Editing a minibinder against an AraC family ligand-binding domain

The binder covered a largely hydrophobic surface on a Pseudomonadota protein containing an AraC family ligand-binding domain. One side of this surface was formed by beta strands and the other by a helix rich in leucine and alanine. All structures and binding outcomes described here came from computation, and none was measured.

Target sequence: MRNVRIDDIDHVTRAVIAIGTDYPPGHLLPMHSHRRAQLLCGATGVMHVFTQQGNWVVPPQHAVWLPPQMPHAVRMVGVTTRSLYLEPGALPAERPQVCQVVSVTPLMRQLLMAAADMPLE

Starting binder, 63 residues: MSILSILVLVVPQLSEEELRRIFSEVPAEDLEEAEKVLEKAKKESPEKEVIENIIKLMKEVRQ

This is the structural model for those sequences.
């Protein structure tokens, strides 16, 4: 898995972009935002996510949903992330409107892994 | 309501070969739940026909 940042590929026209990144222990991703909604999953390790709506502890095999343009910072505790970045106009009407942490089912985990292996275009 | 609804965006991005492999390896309960979500979400999808084919694939694997 290559370390790719959303800023490098945000111009891609696909509705869904999948990115995986390896972070060392103690890495701080400072407060930032981006137009795409994000499902941020930690395959390993723990993430501490900080937003205006609250702070979240995301253990392994869990993910946090970040609505479009939600400012967030993340402290990584030795994490390999797998994220989906989703075009706001493509989101289904039933998507979560607020930040939330969810458990990742075996099906969702396999789909995230497969999506992250796709060519970026 | 359900985070699974975003699967309507993800599953069309994957090949039938990948989807068949994944669907055969995961619990049937996961497929059943995802099928229900996709049936609802497909109505508003510009890729409705692709989603319908994927739902058929999920049903095939469960049998």
């Amino acid at each position: 898995m290559r370390n790719v940042r959303i800023d490098d590929i945000d111009h891609v026209t696909r509705a869904v972009i999948a990115i995986g990144t390896d972070y060392p222990p103690g890495h701080l991703l400072p407060m930032h935002s981006h137009r795409r909604a994000q499902l941020l999953c930690g395959a390993t390790g723990v993430m501490h996510v900080f937003t205006q709506q609250g702070n979240w502890v995301v253990p392994p095999q869990h993910a946090v949903w970040l609505p479009p343009q939600m400012p967030h910072a993340v402290r990584m505790v030795g994490v390999t992330t797998r994220s989906l970045y989703l075009e706001p106009g493509a989101l289904p009407a039933e998507r979560p409107q607020v930040c939330q942490v969810v458990s990742v089912t075996p099906l969702m985990r396999q789909l995230l892994m497969a999506a992250a292996d796709m060519p970026l275009e | 309501m359900s985070i699974l609804s975003i699967l309507v965006l993800v599953v069309p991005q994957l090949s039938e070969e990948e989807l068949r492999r994944i669907f055969s390896e995961v619990p049937a309960e996961d497929l059943e739940e995802a099928e229900k979500v996709l049936e609802k979400a497909k109505k508003e999808s510009p890729e409705k026909e692709v989603i319908e084919n994927i739902i058929k694939l999920m049903k095939e694997v469960r049998q």

The binder's first helix set Ile3, Ile6 and Leu9 against the target's strands and Leu7 and Val11 against its helix. Further along, binder Ile22, Phe23, Val26, Pro27, Asp30 and Leu31 gathered around the start of that target helix. Each round edited the binder and compared the result with the template, meaning the best design so far.

The first round made I6F, where the isoleucine had touched target Trp65 and Leu86. Swapped into the starting design, it boosted predicted binding and was kept. The phenylalanine reached target Leu39, Leu84, Met108, Leu111 and Leu112, although binder Ile3 lost some contacts. The larger ring probably filled the hydrophobic space between strands and helix more completely.

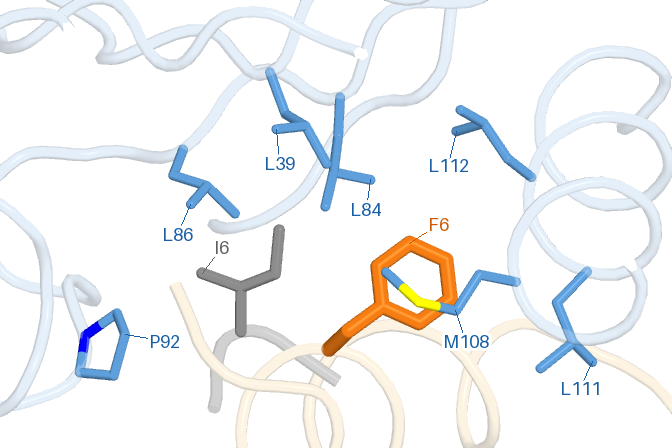
I6F, with the old side chain in gray, the new one in orange and target residues, including Leu39, Leu84 and Leu111, in blue. These views use one predicted model apiece and draw its polar contacts as dashes; only those that persist from model to model count as bonds in the text.

Round two made Q13L/S15P. Binder Gln13 had only grazed target Arg14, Val16 and Met118, and Ser15 had no lasting contact. Against the template, the variant won on predicted affinity, and both edits were carried forward. Leu13 met target Ala115, while Pro15, in a binder loop, rested on target Met118. Nonpolar side chains plausibly suited this greasy edge, but neither edit was tested alone.

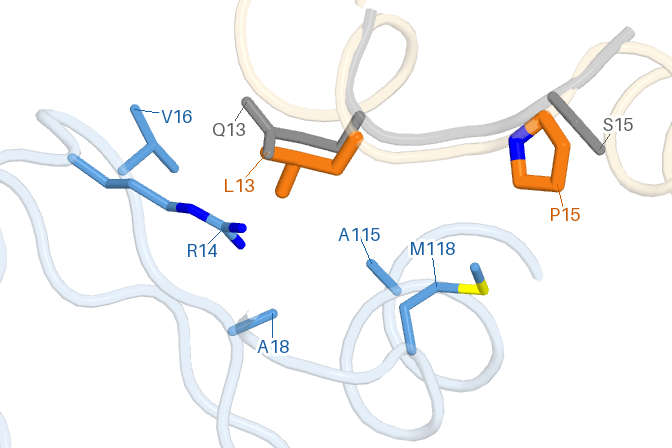
Q13L/S15P near target Val16, Ala115 and Met118.

Round three tried L9Y, replacing a first-helix leucine that lay against target Leu86 and Pro92. The edit appeared to impair predicted binding and was set aside. The tyrosine kept both contacts, added target Val16 and hydrogen-bonded to the backbone of target Ala90, while binder Ser5 lost target Pro92. These mostly added contacts did not explain the decline.

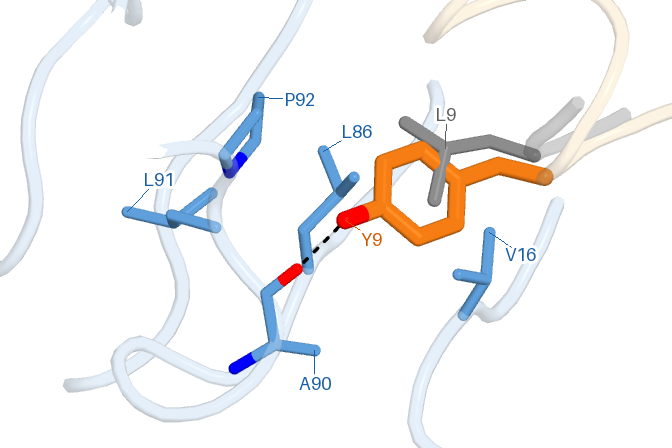
L9Y beside target Val16, Leu86, Ala90 and Pro92.

Round four made E25S in the second helix, where the glutamate had no stable partner on the target. The computed verdict was a probable wash, so the template stood. The serine found no partner either, consistent with a position outside the main interface.

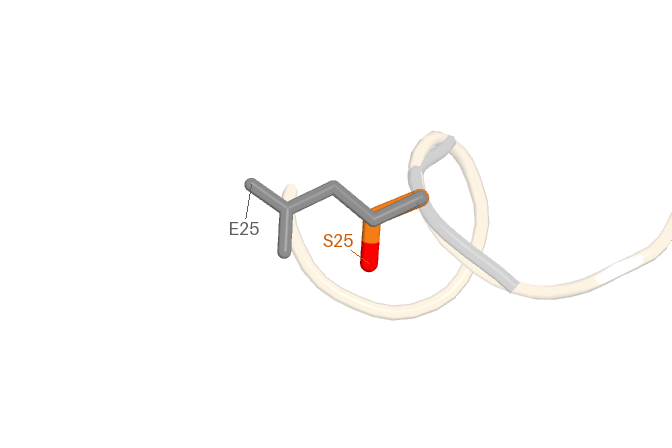
E25S, with no target residue near enough to draw.

Round five combined L9Y/P12L. Binder Leu9 had contacted target Leu86 and Pro92, and Pro12 had made no lasting contact. Scoring the pair suggested better predicted binding, and it became the template. Tyr9 touched target Val16 and Leu86 and again bonded to the Ala90 backbone. Binder Met1 gained target Pro96 and a backbone hydrogen bond to target Gln100, while binder Phe6 lost target Met108 and Leu111.

Leu12 itself stayed clear of the target, yet it was the only difference from round three. Proline lacks the amide hydrogen needed for regular helical bonding, so replacing it may have let the helix seat differently. Whether the tyrosine contributed remained unknown, since P12L was never tried without it.

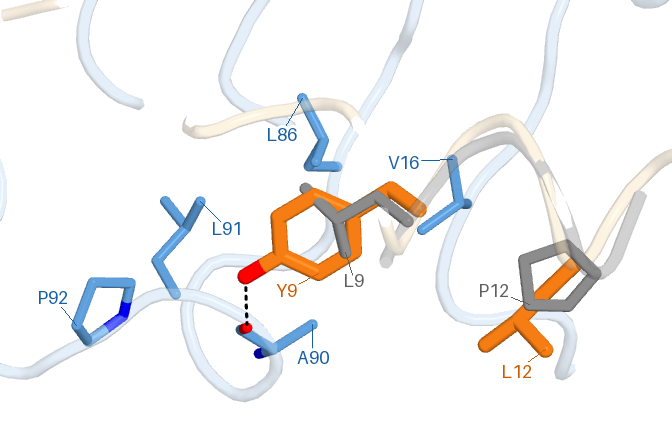
L9Y/P12L, shown with target Val16, Leu86, Ala90 and Pro92.

Round six made E25D, shortening a glutamate that now brushed target Gln110. Placed in the template, the change left predicted binding about the same and was not kept. The aspartate hydrogen-bonded to target Gln110, and binder Val26 also reached that residue. An exposed hydrogen bond competes with water, which may be why it added so little.

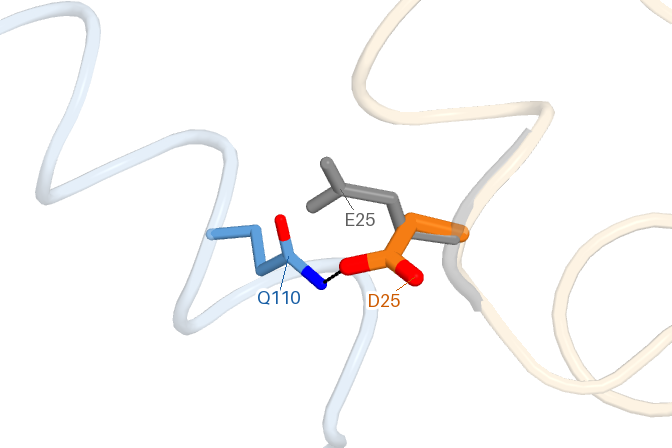
E25D next to target Gln110.

Round seven tried I3M/E18A. Binder Ile3 had nestled among target Leu39, Val102, Val104 and Met108, while Glu18, in the second helix, skimmed target Ala114. The variant lost heavily to the template on predicted affinity and was dropped. Met3 kept the same neighbors and Ala18 had none. Binder Met1 lost target Trp65 and its bond to Gln100, and binder Phe6 lost target Leu84. The longer methionine may have displaced the start of the helix, though E18A could also have contributed.

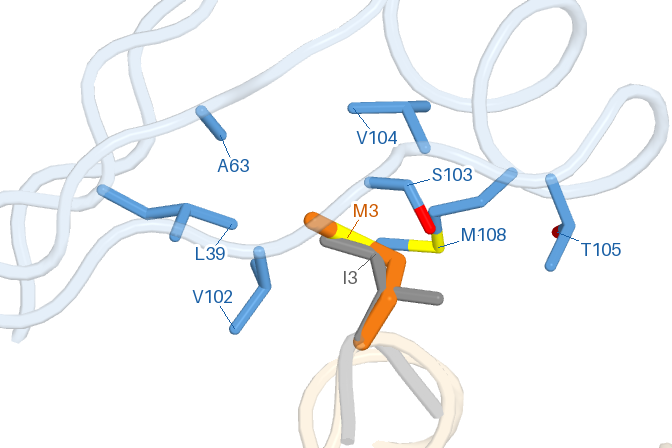
I3M among target Leu39, Val102, Val104 and Met108.

Round eight made F6L/L7M. In this template, binder Phe6 touched target Leu39, Trp65, Leu84 and Leu86, and Leu7 touched target Met108. The pair appeared to weaken modelled binding severely and was discarded. Leu6 retained only target Trp65, Met7 moved to target Leu111, and the bond from binder Met1 vanished. An underfilled pocket at position 6 would agree with round one, but the two edits were not separated.

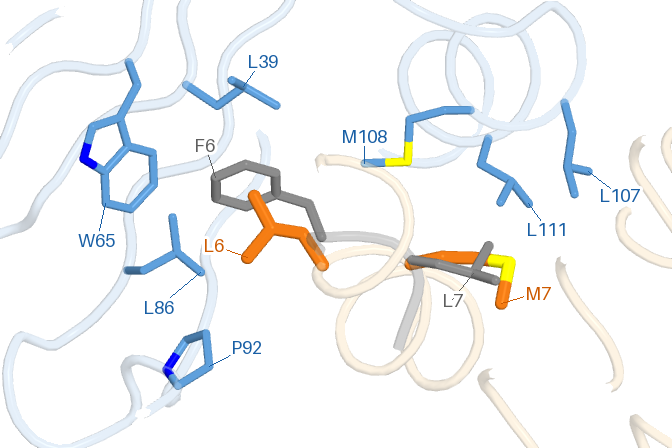
F6L/L7M with target Leu39, Trp65, Leu86, Met108 and Leu111.

Round nine tried D30V in the third helix, where the aspartate lay against target Leu107 and hydrogen-bonded to its backbone. The prediction was a probable draw, leaving the template unchanged. Valine kept the side-by-side contact without the bond, and binder Pro27 lost target Pro106. The hydrogen bond was apparently dispensable.

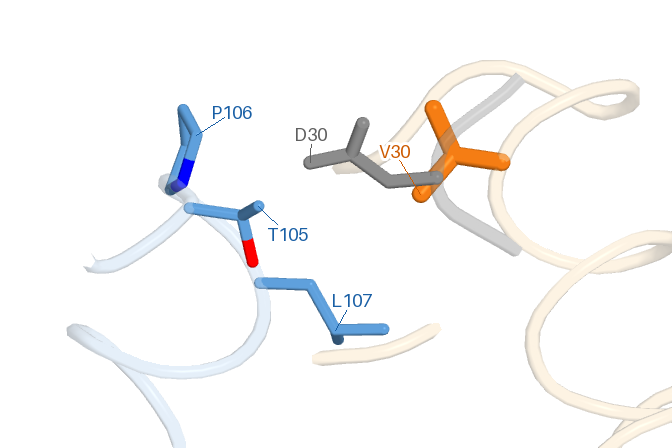
D30V near target Thr105, Pro106 and Leu107.

Round ten made V26M, at a loop valine resting on target Leu107. Scoring pointed to much poorer predicted binding, and the edit was rejected. Methionine still touched that leucine, but the first helix changed its contacts: binder Leu7 and Val10 gained partners on the target helix, Ile3 lost target Leu39 and Val102, and Met1 lost its hydrogen bond. The extra length may have levered the binder away from the strands.

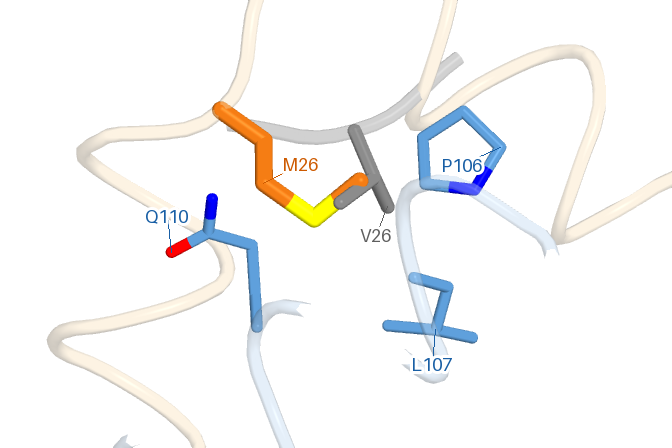
V26M beside target Pro106, Leu107 and Gln110.

Round eleven made E44N, at a third-helix glutamate with no regular target contact. Introduced into the template, it did not appreciably alter predicted binding and was left out. The asparagine was also away from the interface, which probably explained the result.

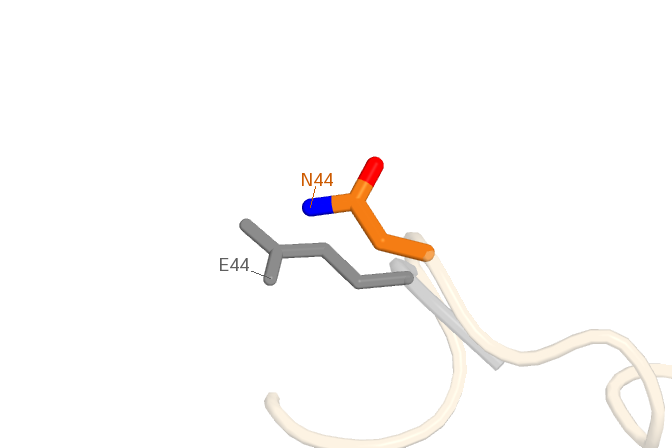
E44N, with no target residue within drawing range.

Round twelve paired L14I/D30L. Binder Leu14, in the loop after the first helix, had touched target Leu111, Ala114, Ala115 and Met118, and Asp30 had held target Leu107. The variant tied with the template on predicted affinity and was not adopted. Ile14 kept its neighbors except Met118, and Leu30 shifted to target Pro106. Both sites seemed to accept a medium aliphatic side chain, unless opposing effects cancelled.

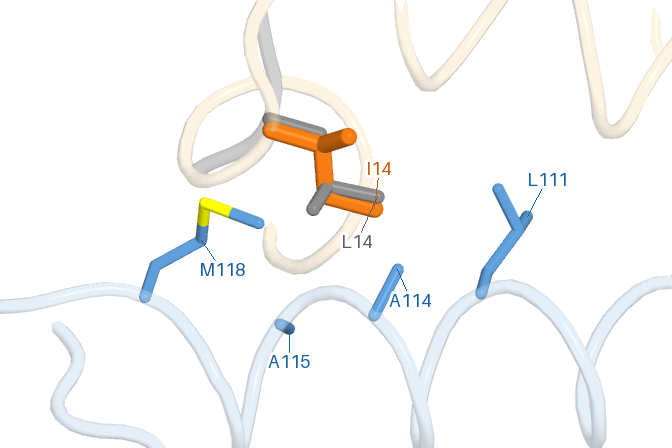
L14I with target Leu111, Ala114, Ala115 and Met118.

Round thirteen tried D30N, replacing the aspartate bonded to target Leu107 with its neutral amide. It appeared to have little effect on modelled binding, and the template stayed. The asparagine only grazed target Leu107, again suggesting that neither the charge nor the bond was essential.

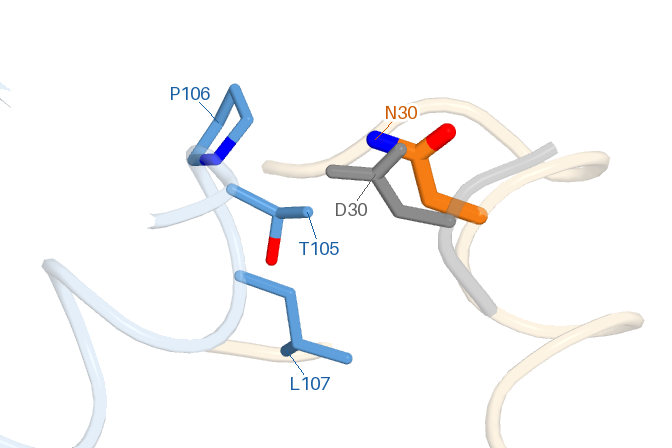
D30N alongside target Thr105, Pro106 and Leu107.

Round fourteen made I3V/L4Q. Binder Ile3 had contacted target Leu39, Val102, Val104 and Met108, and Leu4 had leaned on that same methionine. The computed outcome was a probable impairment, so neither edit was kept. Val3 no longer reached target Leu39 or Val102, Gln4 made no lasting contact, and binder Phe6 and Leu7 each lost a partner. Reduced hydrophobic burial was a likely cause, though it could not be assigned to either edit.

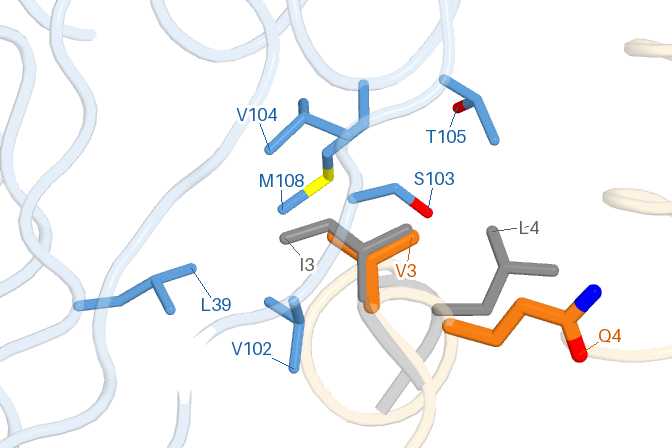
I3V/L4Q near target Leu39, Val102, Val104 and Met108.

Round fifteen tried L4H/I22A. Binder Leu4 had touched target Met108, and Ile22, in the second helix, target Gln110 and Leu111. Scoring suggested essentially unchanged predicted binding, and the template was retained. His4 merely brushed target Thr105, while Ala22 kept both partners. Nearby binder Glu25 and Val26 gained contacts, perhaps offsetting losses in the first helix. This tolerance at position 4 hinted that I3V had mattered more in the previous round.

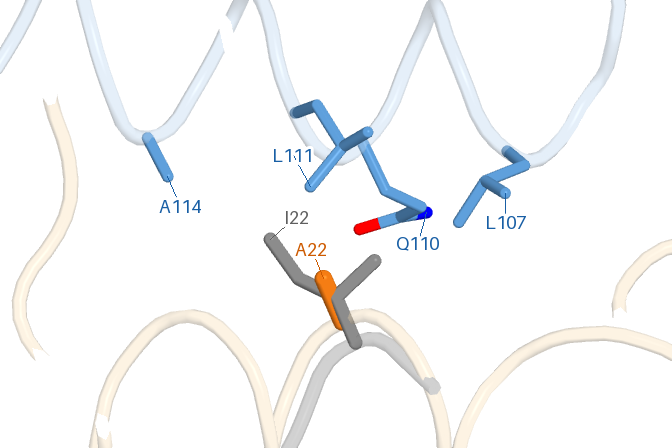
I22A with target Leu107, Gln110, Leu111 and Ala114.

Round sixteen made L7F/E25H, where binder Leu7 had met target Met108 and Glu25 had skimmed target Gln110. Built into the template, the pair left predicted binding roughly level and was not carried forward. Phe7 spread across target Leu107, Met108 and Leu111, and His25 had no steady partner. Binder Pro27 and Asp30 lost their contacts, so the ring may have traded one patch of interface for another.

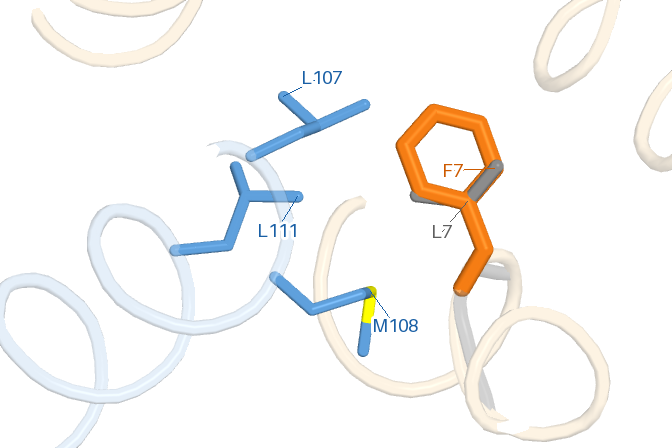
L7F against target Leu107, Met108 and Leu111.

Round seventeen tried L14F/R21S. Binder Leu14 had covered target Leu111, Ala114, Ala115 and Met118, and Arg21, in the second helix, had lightly touched target Gln110 and Ala114. The variant lost to the template on predicted affinity and was dropped. Phe14 kept the same partners and Ser21 had none. Despite gains elsewhere, binder Leu4, Phe6 and Val10 each lost a hydrophobic contact. The ring may have been too bulky, although removing the arginine could also have counted.

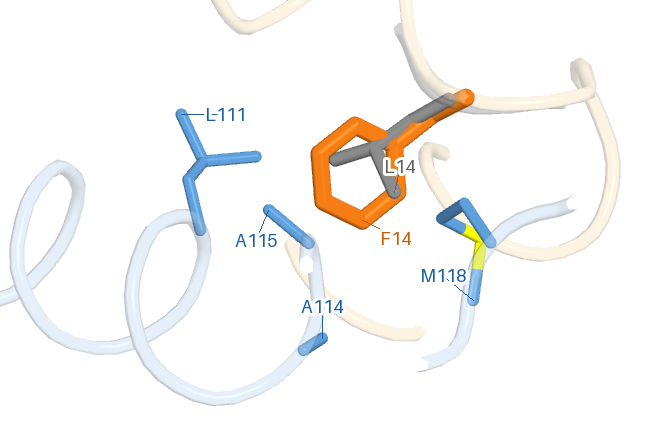
L14F over target Leu111, Ala114, Ala115 and Met118.

The best design overall came from round five and carried I6F/L9Y/P12L/Q13L/S15P. Its predicted binding was far better than that of the start, and its interface was modelled with confidence.

Final binder: MSILSFLVYVVLLLPEEELRRIFSEVPAEDLEEAEKVLEKAKKESPEKEVIENIIKLMKEVRQ

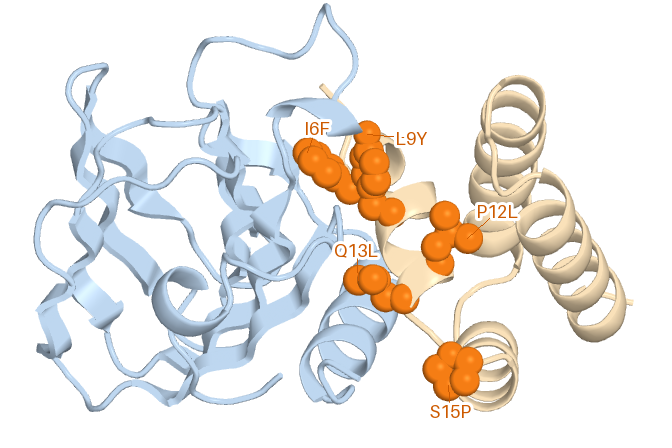
The final complex, with the target in pale blue, the binder in pale orange and side chains that differ from the start as orange spheres.

For this target, the predictions favored a hydrophobic first helix seated between the strands and the target helix. The clearest preference was an aromatic ring at binder position 6, facing target Leu39, Trp65, Leu84 and Leu86. Isoleucine suited position 3, and aliphatic residues at 7, 10, 11 and 14 covered the target helix. Leu13 and Pro15 were favored as a pair near target Ala115 and Met118, and Tyr9 only alongside leucine in place of Pro12. Binder Phe23 and a compact Val26 covered target Leu107, while positions 25, 30 and 44 tolerated the changes tried.

The predictions argued against methionine at 26 and, less directly because those edits came in pairs, against resizing Ile3, shrinking Phe6 or enlarging Leu14. They gave little reward for hydrogen bonds at the rim, and favored preserving the fit of the first helix along the whole hydrophobic surface.